The target was the glycosyltransferase 61 catalytic domain-containing protein from Bradyrhizobium, possibly a single domain of it. Its site consisted of an exposed strand edge with helices on either side.

Target sequence: MAMELLAQQRGLLPLSFEGKPWMHEAGYRELMELPGLPVSYARIERLWVIDDLGLNSSWISRFKELRARVRGKTNAGGPSRVFLARGLTGAARELLNAPAIVELLAARGFTVVAPESLSPRAIAQSLASAKIVVSVEGSALNHAQFALPENAGVLVIQPPNQFNAFHKILFDLNGIRFGYVVAEPALSGFTVNPERLLRTLDLIEAELSNST

Starting 74-residue minibinder: MIIKLRKPDESQLELFFKVHEILQKVFKDESTEKVSILFVDEDRSILLDVDIDEEELEEFVRKLKKEGIEFRFE

Structure prediction before any mutation:
């Protein structure tokens, strides 16, 4: 999306090969005002190819613009505490004690948001007023990258054999607090220790309350 | 056990990668260790909540000192 915003800003026609879109592509194109032009065959008189591989200042500026476009299409009144659930079509590895975690978080006022059952607009609306999001590490956190207000917090349940701080980098750009709990391995997935999850949640909420 | 970690001359992410590497060495690259981390904006510290025994803690502290990482038990 950031590359397409650069083309739009430069008055260039963004082209992509016609292919199978990812689940939320059309809805995000609408929110970001990036209609795109997929083609299977075209004659091109002039082609521009841009190397856009890093977190440079131009990329960061475009990311923040796209985030502003998404957030600008949301209204107040969404839930303040969100558990961002993985859908039932997940990978071979998943959070095996998710039902218990959901019940525990619901008792603390969390609303479950399942992105796979929602449009991007509905996802963004569900996140736009959130103060705290709990989620398993994964691509679903990209919804939070575009929709969470500044000074919110994110608590990530981290699978045991994965180490990924890239979401930390992006959340920092928008003043969003970040913490994580490493889950324990199991035969067909992973589990998170509920007491550790709640302790870490309490720590991140205390950090949010100390905003000066 | 909660340990507050800080290294003022490094970014939080650099501190995090160093701490992660130390934890892997202390736990001998096993993925079974229970860890949670909070990145603290105010002083750029990291709060580490870890299940660690006395021998592992001694090794962890020794490696923290070798890397010049400030630490405080909370």
């Amino acid at each position: 999306m950031a590359m397409e915003l650069l083309a739009q800003q430069r008055g260039l026609l963004p082209l992509s090969f016609e292919g199978k879109p990812w689940m939320h592509e059309a809805g995000y194109r609408e929110l970001m005002e990036l209609p795109g032009l997929p083609v299977s065959y075209a004659r091109i008189e002039r082609l521009w190819v841009i190397d856009d591989l890093g977190l440079n200042s131009s990329w960061i500026s475009r990311f923040k613009e796209l985030r502003a476009r998404v957030r600008g299409k949301t209204n107040a009144g969404g839930p303040s505490r969100v558990f961002l659930a993985r859908g039932l079509t997940g990978a071979a590895r998943e959070l095996l004690n998710a039902p218990a975690i959901v019940e525990l978080l619901a008792a603390r006022g969390f609303t479950v948001v399942a992105p796979e059952s929602l449009s991007p607009r509905a996802i963004a609306q569900s996140l736009a007023s959130a103060k705290i999001v709990v989620s398993v590490e994964g691509s679903a956190l990209n919804h939070a990258q575009f929709a969470l207000p500044e000074n919110a917090g994110v608590l990530v349940i981290q699978p045991p054999n994965q180490f990924n701080a890239f979401h930390k980098i992006l959340f920092d750009l928008n003043g969003i607090r970040f913490g994580y709990v490493v889950a324990e391995p199991a035969l067909s997935g992973f589990t998170v220790n509920p007491e550790r999850l709640l302790r870490t949640l309490d720590l991140i909420e205390a950090e949010l309350s100390n905003s000066t | 056990m909660i340990i507050k970690l800080r290294k003022p001359d490094e970014s939080q992410l650099e501190l995090f990668f160093k701490v992660h590497e130390i934890l892997q060495k202390v736990f001998k690259d096993e993925s079974t260790e229970k860890v949670s981390i909070l990145f603290v904006d105010e002083d750029r510290s990291i709060l580490l909540d870890v299940d660690i025994d006395e021998e592992e803690l001694e090794e962890f502290v020794r490696k923290l000192k070798k890397e010049g990482i400030e630490f405080r038990f909370e």

The binder's second strand paired with the target's through backbone hydrogen bonds, joining binder V35, I37 and F39 to target V182, Y180 and F178. On one side, the binder's first helix met target F163, K168 and I169; on the other, binder side chains reached the target helix carrying R196, R199 and L203. All structures and outcomes here were computed, and none reflects a measured affinity. Each variant was made from, and compared with, the best design so far, called the incumbent.

The first variant combined L38A and D49A, and predicted binding was greatly reduced. Binder L38 had rested against target L203 and I204, while D49 had formed salt bridges with target R196 and R199. Alanine can supply neither the hydrophobic bulk nor the charge. No reliable complex emerged, and the two losses could not be weighed separately.

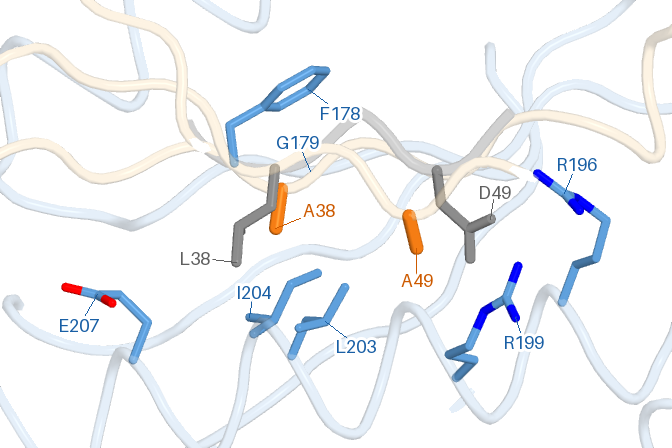
L38A and D49A near target R196, R199, L203 and I204, with old side chains gray, new ones orange and target residues blue. Throughout, dashed lines are the polar contacts of just the one model drawn; only those that persist from model to model count as bonds in the text.

I37E, L38F, D41L and E42R together ranked far worse, again without a trustworthy pose. Binder I37 had packed against target Y180, and loop residue D41 had paired with target R177. Placing a charge in the hydrophobic strand contact, or crowding the neighboring leucine's space with a ring, could each have contributed.

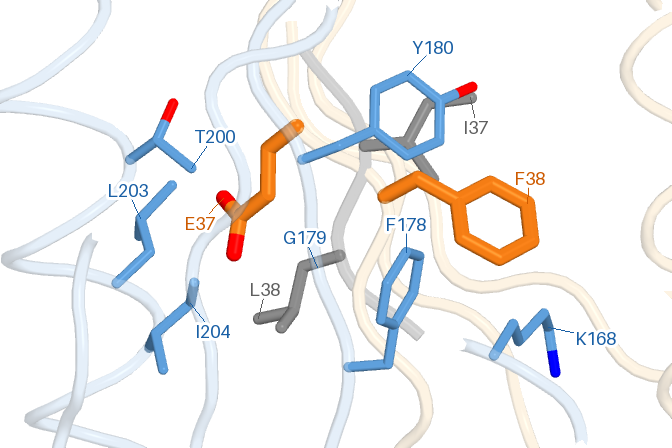
L38F and I37E beside target Y180, L203 and I204.

The combination of I2H, F16H, F39W and E42R was predicted to be very harmful. Binder I2 had covered target L203, F16 had met F163 and Y180, and F39 had lain against K168, F178 and Y180. The histidines made two hydrophobic contacts more polar and tryptophan demanded extra room, but the placement was too uncertain to identify a cause.

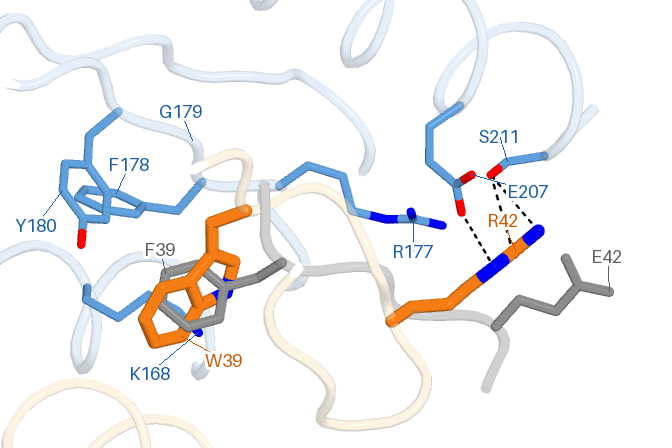
F39W and E42R with target K168, R177, F178, Y180 and E207.

E33H alone improved predicted binding. In the loop before the binder's pairing strand, glutamate had only grazed target V182, whereas histidine packed against E184 and P185. A ring offers proline a flat surface, and removing a negative charge near E184 may also have helped. This variant became the incumbent.

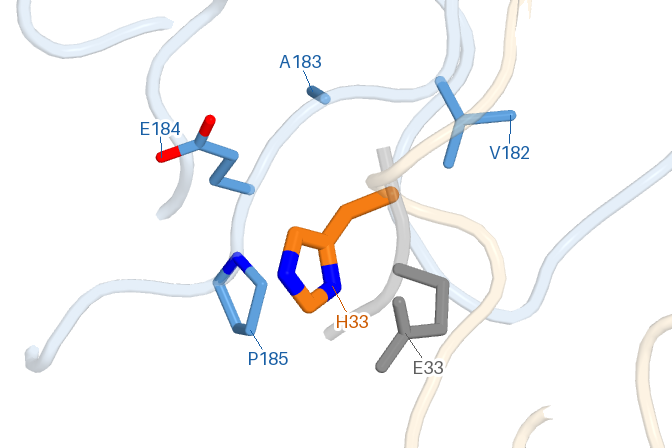
E33H next to target V182, E184 and P185.

I37V with D41K was expected to enhance affinity, and both were carried forward. Valine preserved the backbone pairing and packing with target Y180. Binder D41 had made a salt bridge with target R177 but also sat near the acidic D172. Lysine removed that repulsion and still packed against R177, though now as a like charge. The contacts did not clearly explain the gain or assign it to either substitution.

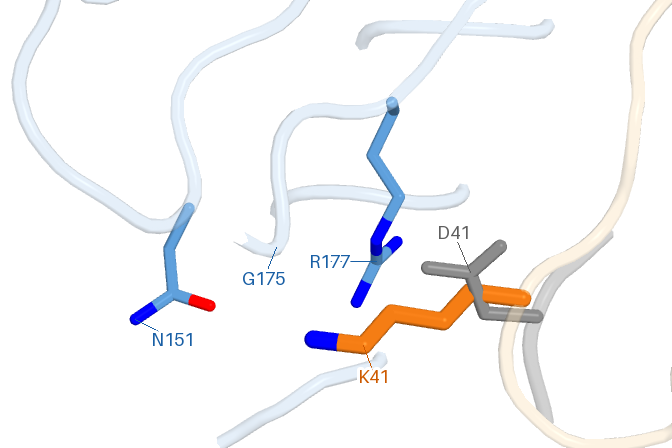
D41K among target N151, G175 and R177.

L13I and D51N ranked worse than the incumbent. In the binder's first helix, L13 had packed against target I169, but isoleucine merely brushed A165 and K168. Neutral N51 gave up the salt bridge to target R196, and binder K34 lost its backbone hydrogen bond to that arginine. A new hydrogen bond from binder T32 to target N161 apparently did not compensate.

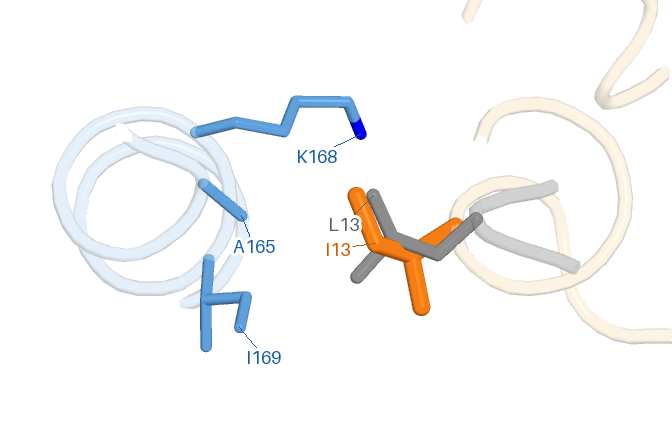
L13I facing target A165, K168 and I169.

Predicted binding fell sharply with F39L, E42L, L47I and D51N. Leucine at binder position 39 kept only a faint contact with target F178, losing the ring's packing and the backbone pairing. The R196 salt bridge from position 51 vanished again, while positions 42 and 47 had contributed little contact beforehand. Binder I2, Q12 and K34 also lost interactions, suggesting a broadly loosened interface.

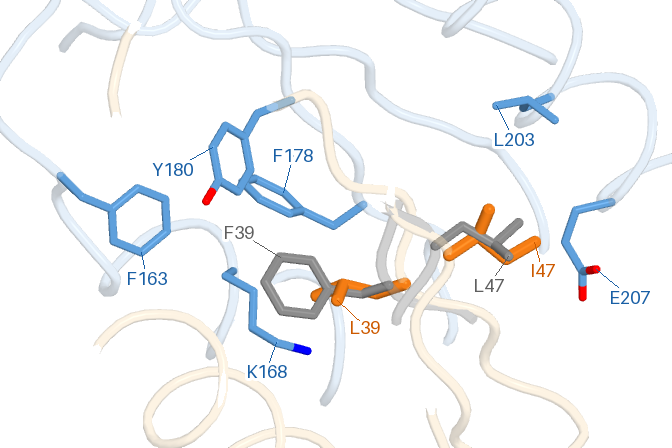
F39L and L47I with target K168, F178, Y180 and L203.

T32Q, V35M, V37Q and V50E were expected to reduce affinity severely, and gave no dependable pose. Binder V35 and V37 had paired with target V182 and Y180, whereas T32 and V50 had scarcely reached the target. Valine favors strand geometry, so replacing it with long, flexible side chains may have destabilized the pairing or the binder's own fold.

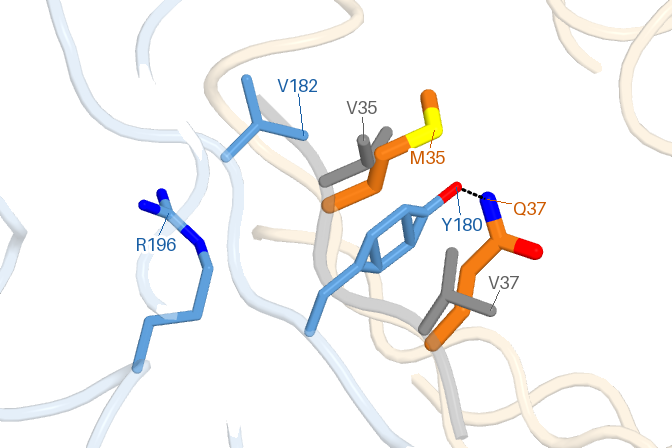
V37Q and V35M near target Y180, V182 and R196.

V35L left predicted binding essentially unchanged. Leucine retained the backbone bond to target V182 and added side-chain packing there, while binder K41 lost its packing against target R177. The extra bulk brought no net advantage, and the incumbent stayed.

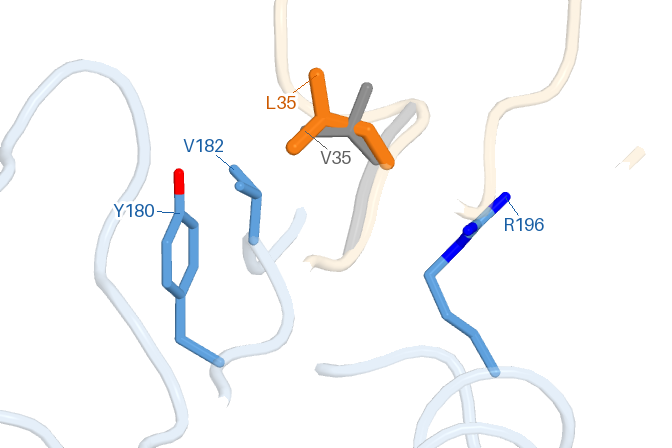
V35L beside target Y180, V182 and R196.

F17L with V35I was predicted to be harmless but no improvement. Isoleucine, like leucine before it, both paired with and packed against target V182. On the binder helix, L17 no longer held the contact that phenylalanine had made with target F163. Either both changes mattered little or they offset each other, and neither was kept.

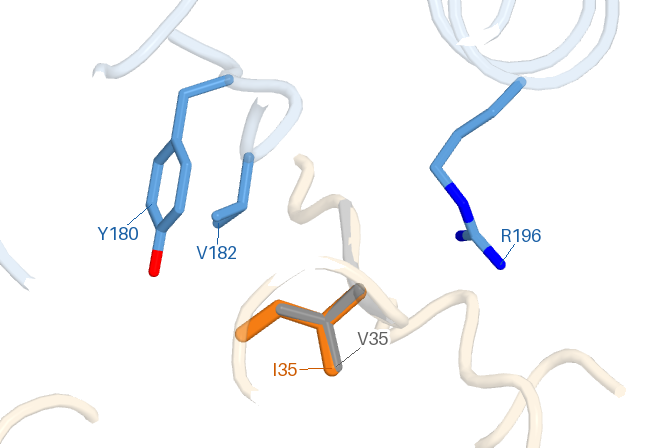
V35I alongside target Y180, V182 and R196.

The variant carrying V37I and V50D ranked far worse. Isoleucine maintained the contacts with target Y180, and aspartate lost only a marginal touch on R196. Elsewhere, binder F39 came away from target K168 and F178 as F16 moved against them. Since the starting design had accommodated I37, the likelier cause was a charge at position 50 disturbing the binder's packing, though this was not tested alone.

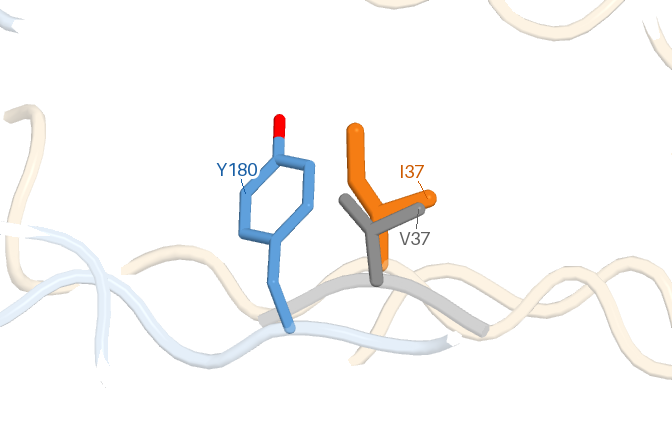
V37I against target Y180.

With E42D, predicted binding stayed about the same. The binder's glutamate had lightly touched target R177, N210 and S211, and the shorter aspartate lay near the negatively charged E207. This loop position seemed to tolerate either acid, and glutamate was retained.

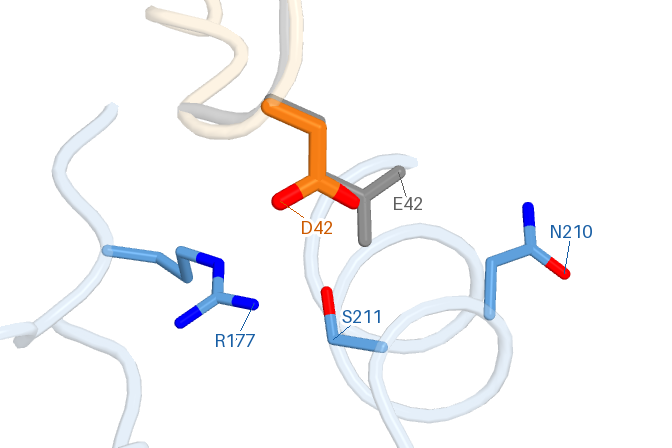
E42D near target R177, N210 and S211.

F17V ranked about level with the incumbent and was not adopted. Valine made no persistent contact in place of the packing against target F163. As a single substitution, it indicated that this aromatic contact contributed little to predicted binding.

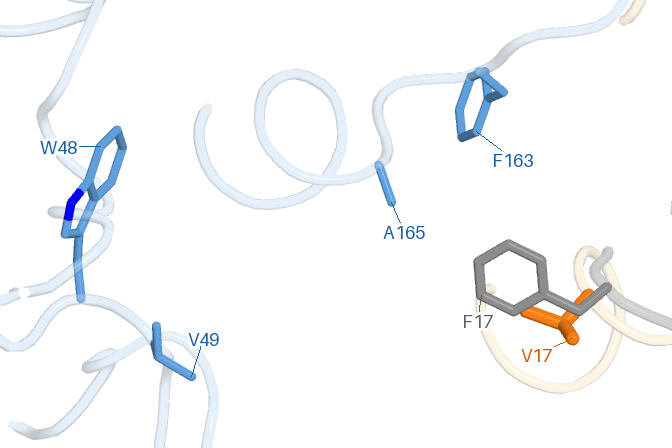
F17V with target W48, V49, F163 and A165.

F16M, H20Y, E21R and L47K together were predicted to be helpful, and made the new incumbent. Binder M16 kept the contact with target F163 but gave up Y180, and L13 gained packing against F163. On the binder's third strand, L47 had only skimmed target L203, whereas lysine formed a salt bridge with E207. Positions 20 and 21 had no stable target contact before or after. The new charge pair and the repacked helix were plausible contributors, but neither was isolated.

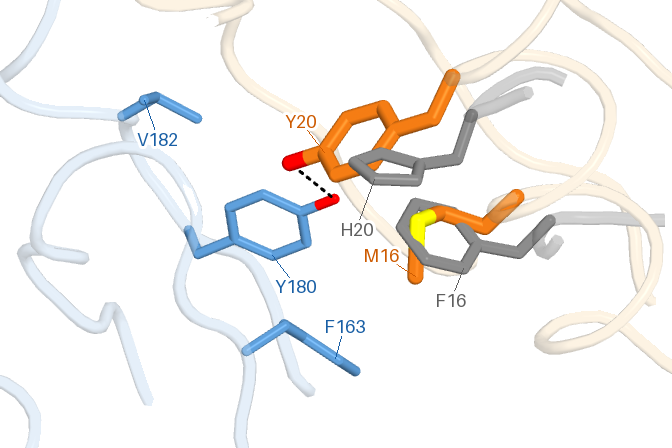
F16M and H20Y near target F163, Y180 and V182.

F39V by itself greatly reduced predicted binding. Binder F39 had packed against target K168, F178 and Y180 and bonded to the F178 backbone; valine hardly reached F178. Binder L13 and K41 lost contacts too, although M16 gained one with K168. The large ring therefore appeared to anchor this end of the paired strand.

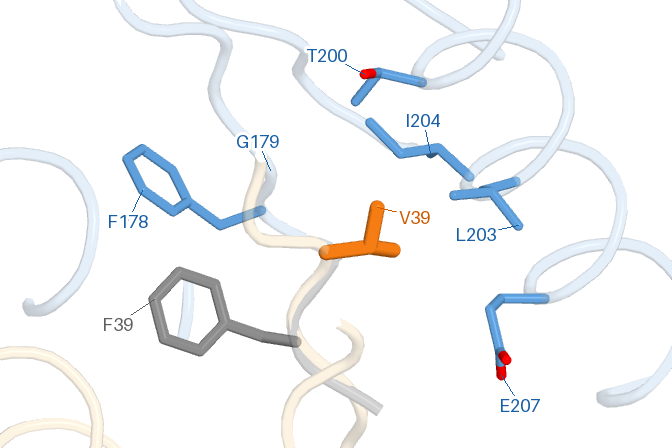
F39V, with the old binder laid onto the new pose, near target F178, T200, L203, I204 and E207.

The best design overall carried F16M, H20Y, E21R, E33H, I37V, D41K and L47K. It ranked far better than the start, with a confidently predicted interface.

Final sequence: MIIKLRKPDESQLELMFKVYRILQKVFKDESTHKVSVLFVKEDRSIKLDVDIDEEELEEFVRKLKKEGIEFRFE

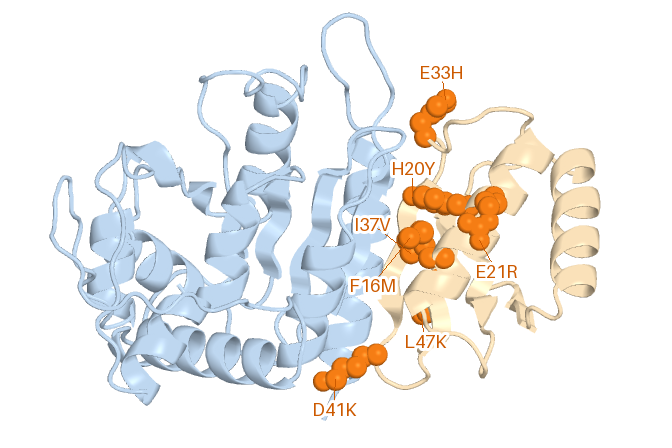
The final complex, with the target pale blue, the binder pale orange and side chains that differ from the start as orange spheres.

The predictions favored a binder strand paired with target F178, Y180 and V182. Phenylalanine at binder position 39 had the clearest support, with valine or isoleucine at 37 and valine, leucine or isoleucine at 35. Histidine at 33 usefully extended the interface to target E184 and P185. Evidence from combined substitutions also favored L38 against target L203 and I204, acids at 49 and 51 facing the target's arginines, lysines at 41 and 47, and L13 and M16 against the hydrophobic patch around target F163. Binder position 17 tolerated smaller hydrophobic residues.

The change most clearly disfavored was shrinking F39. Polar or charged residues at binder positions 37 and 50, and loss of the acids facing target R196, also looked best avoided, although each appeared only alongside other substitutions.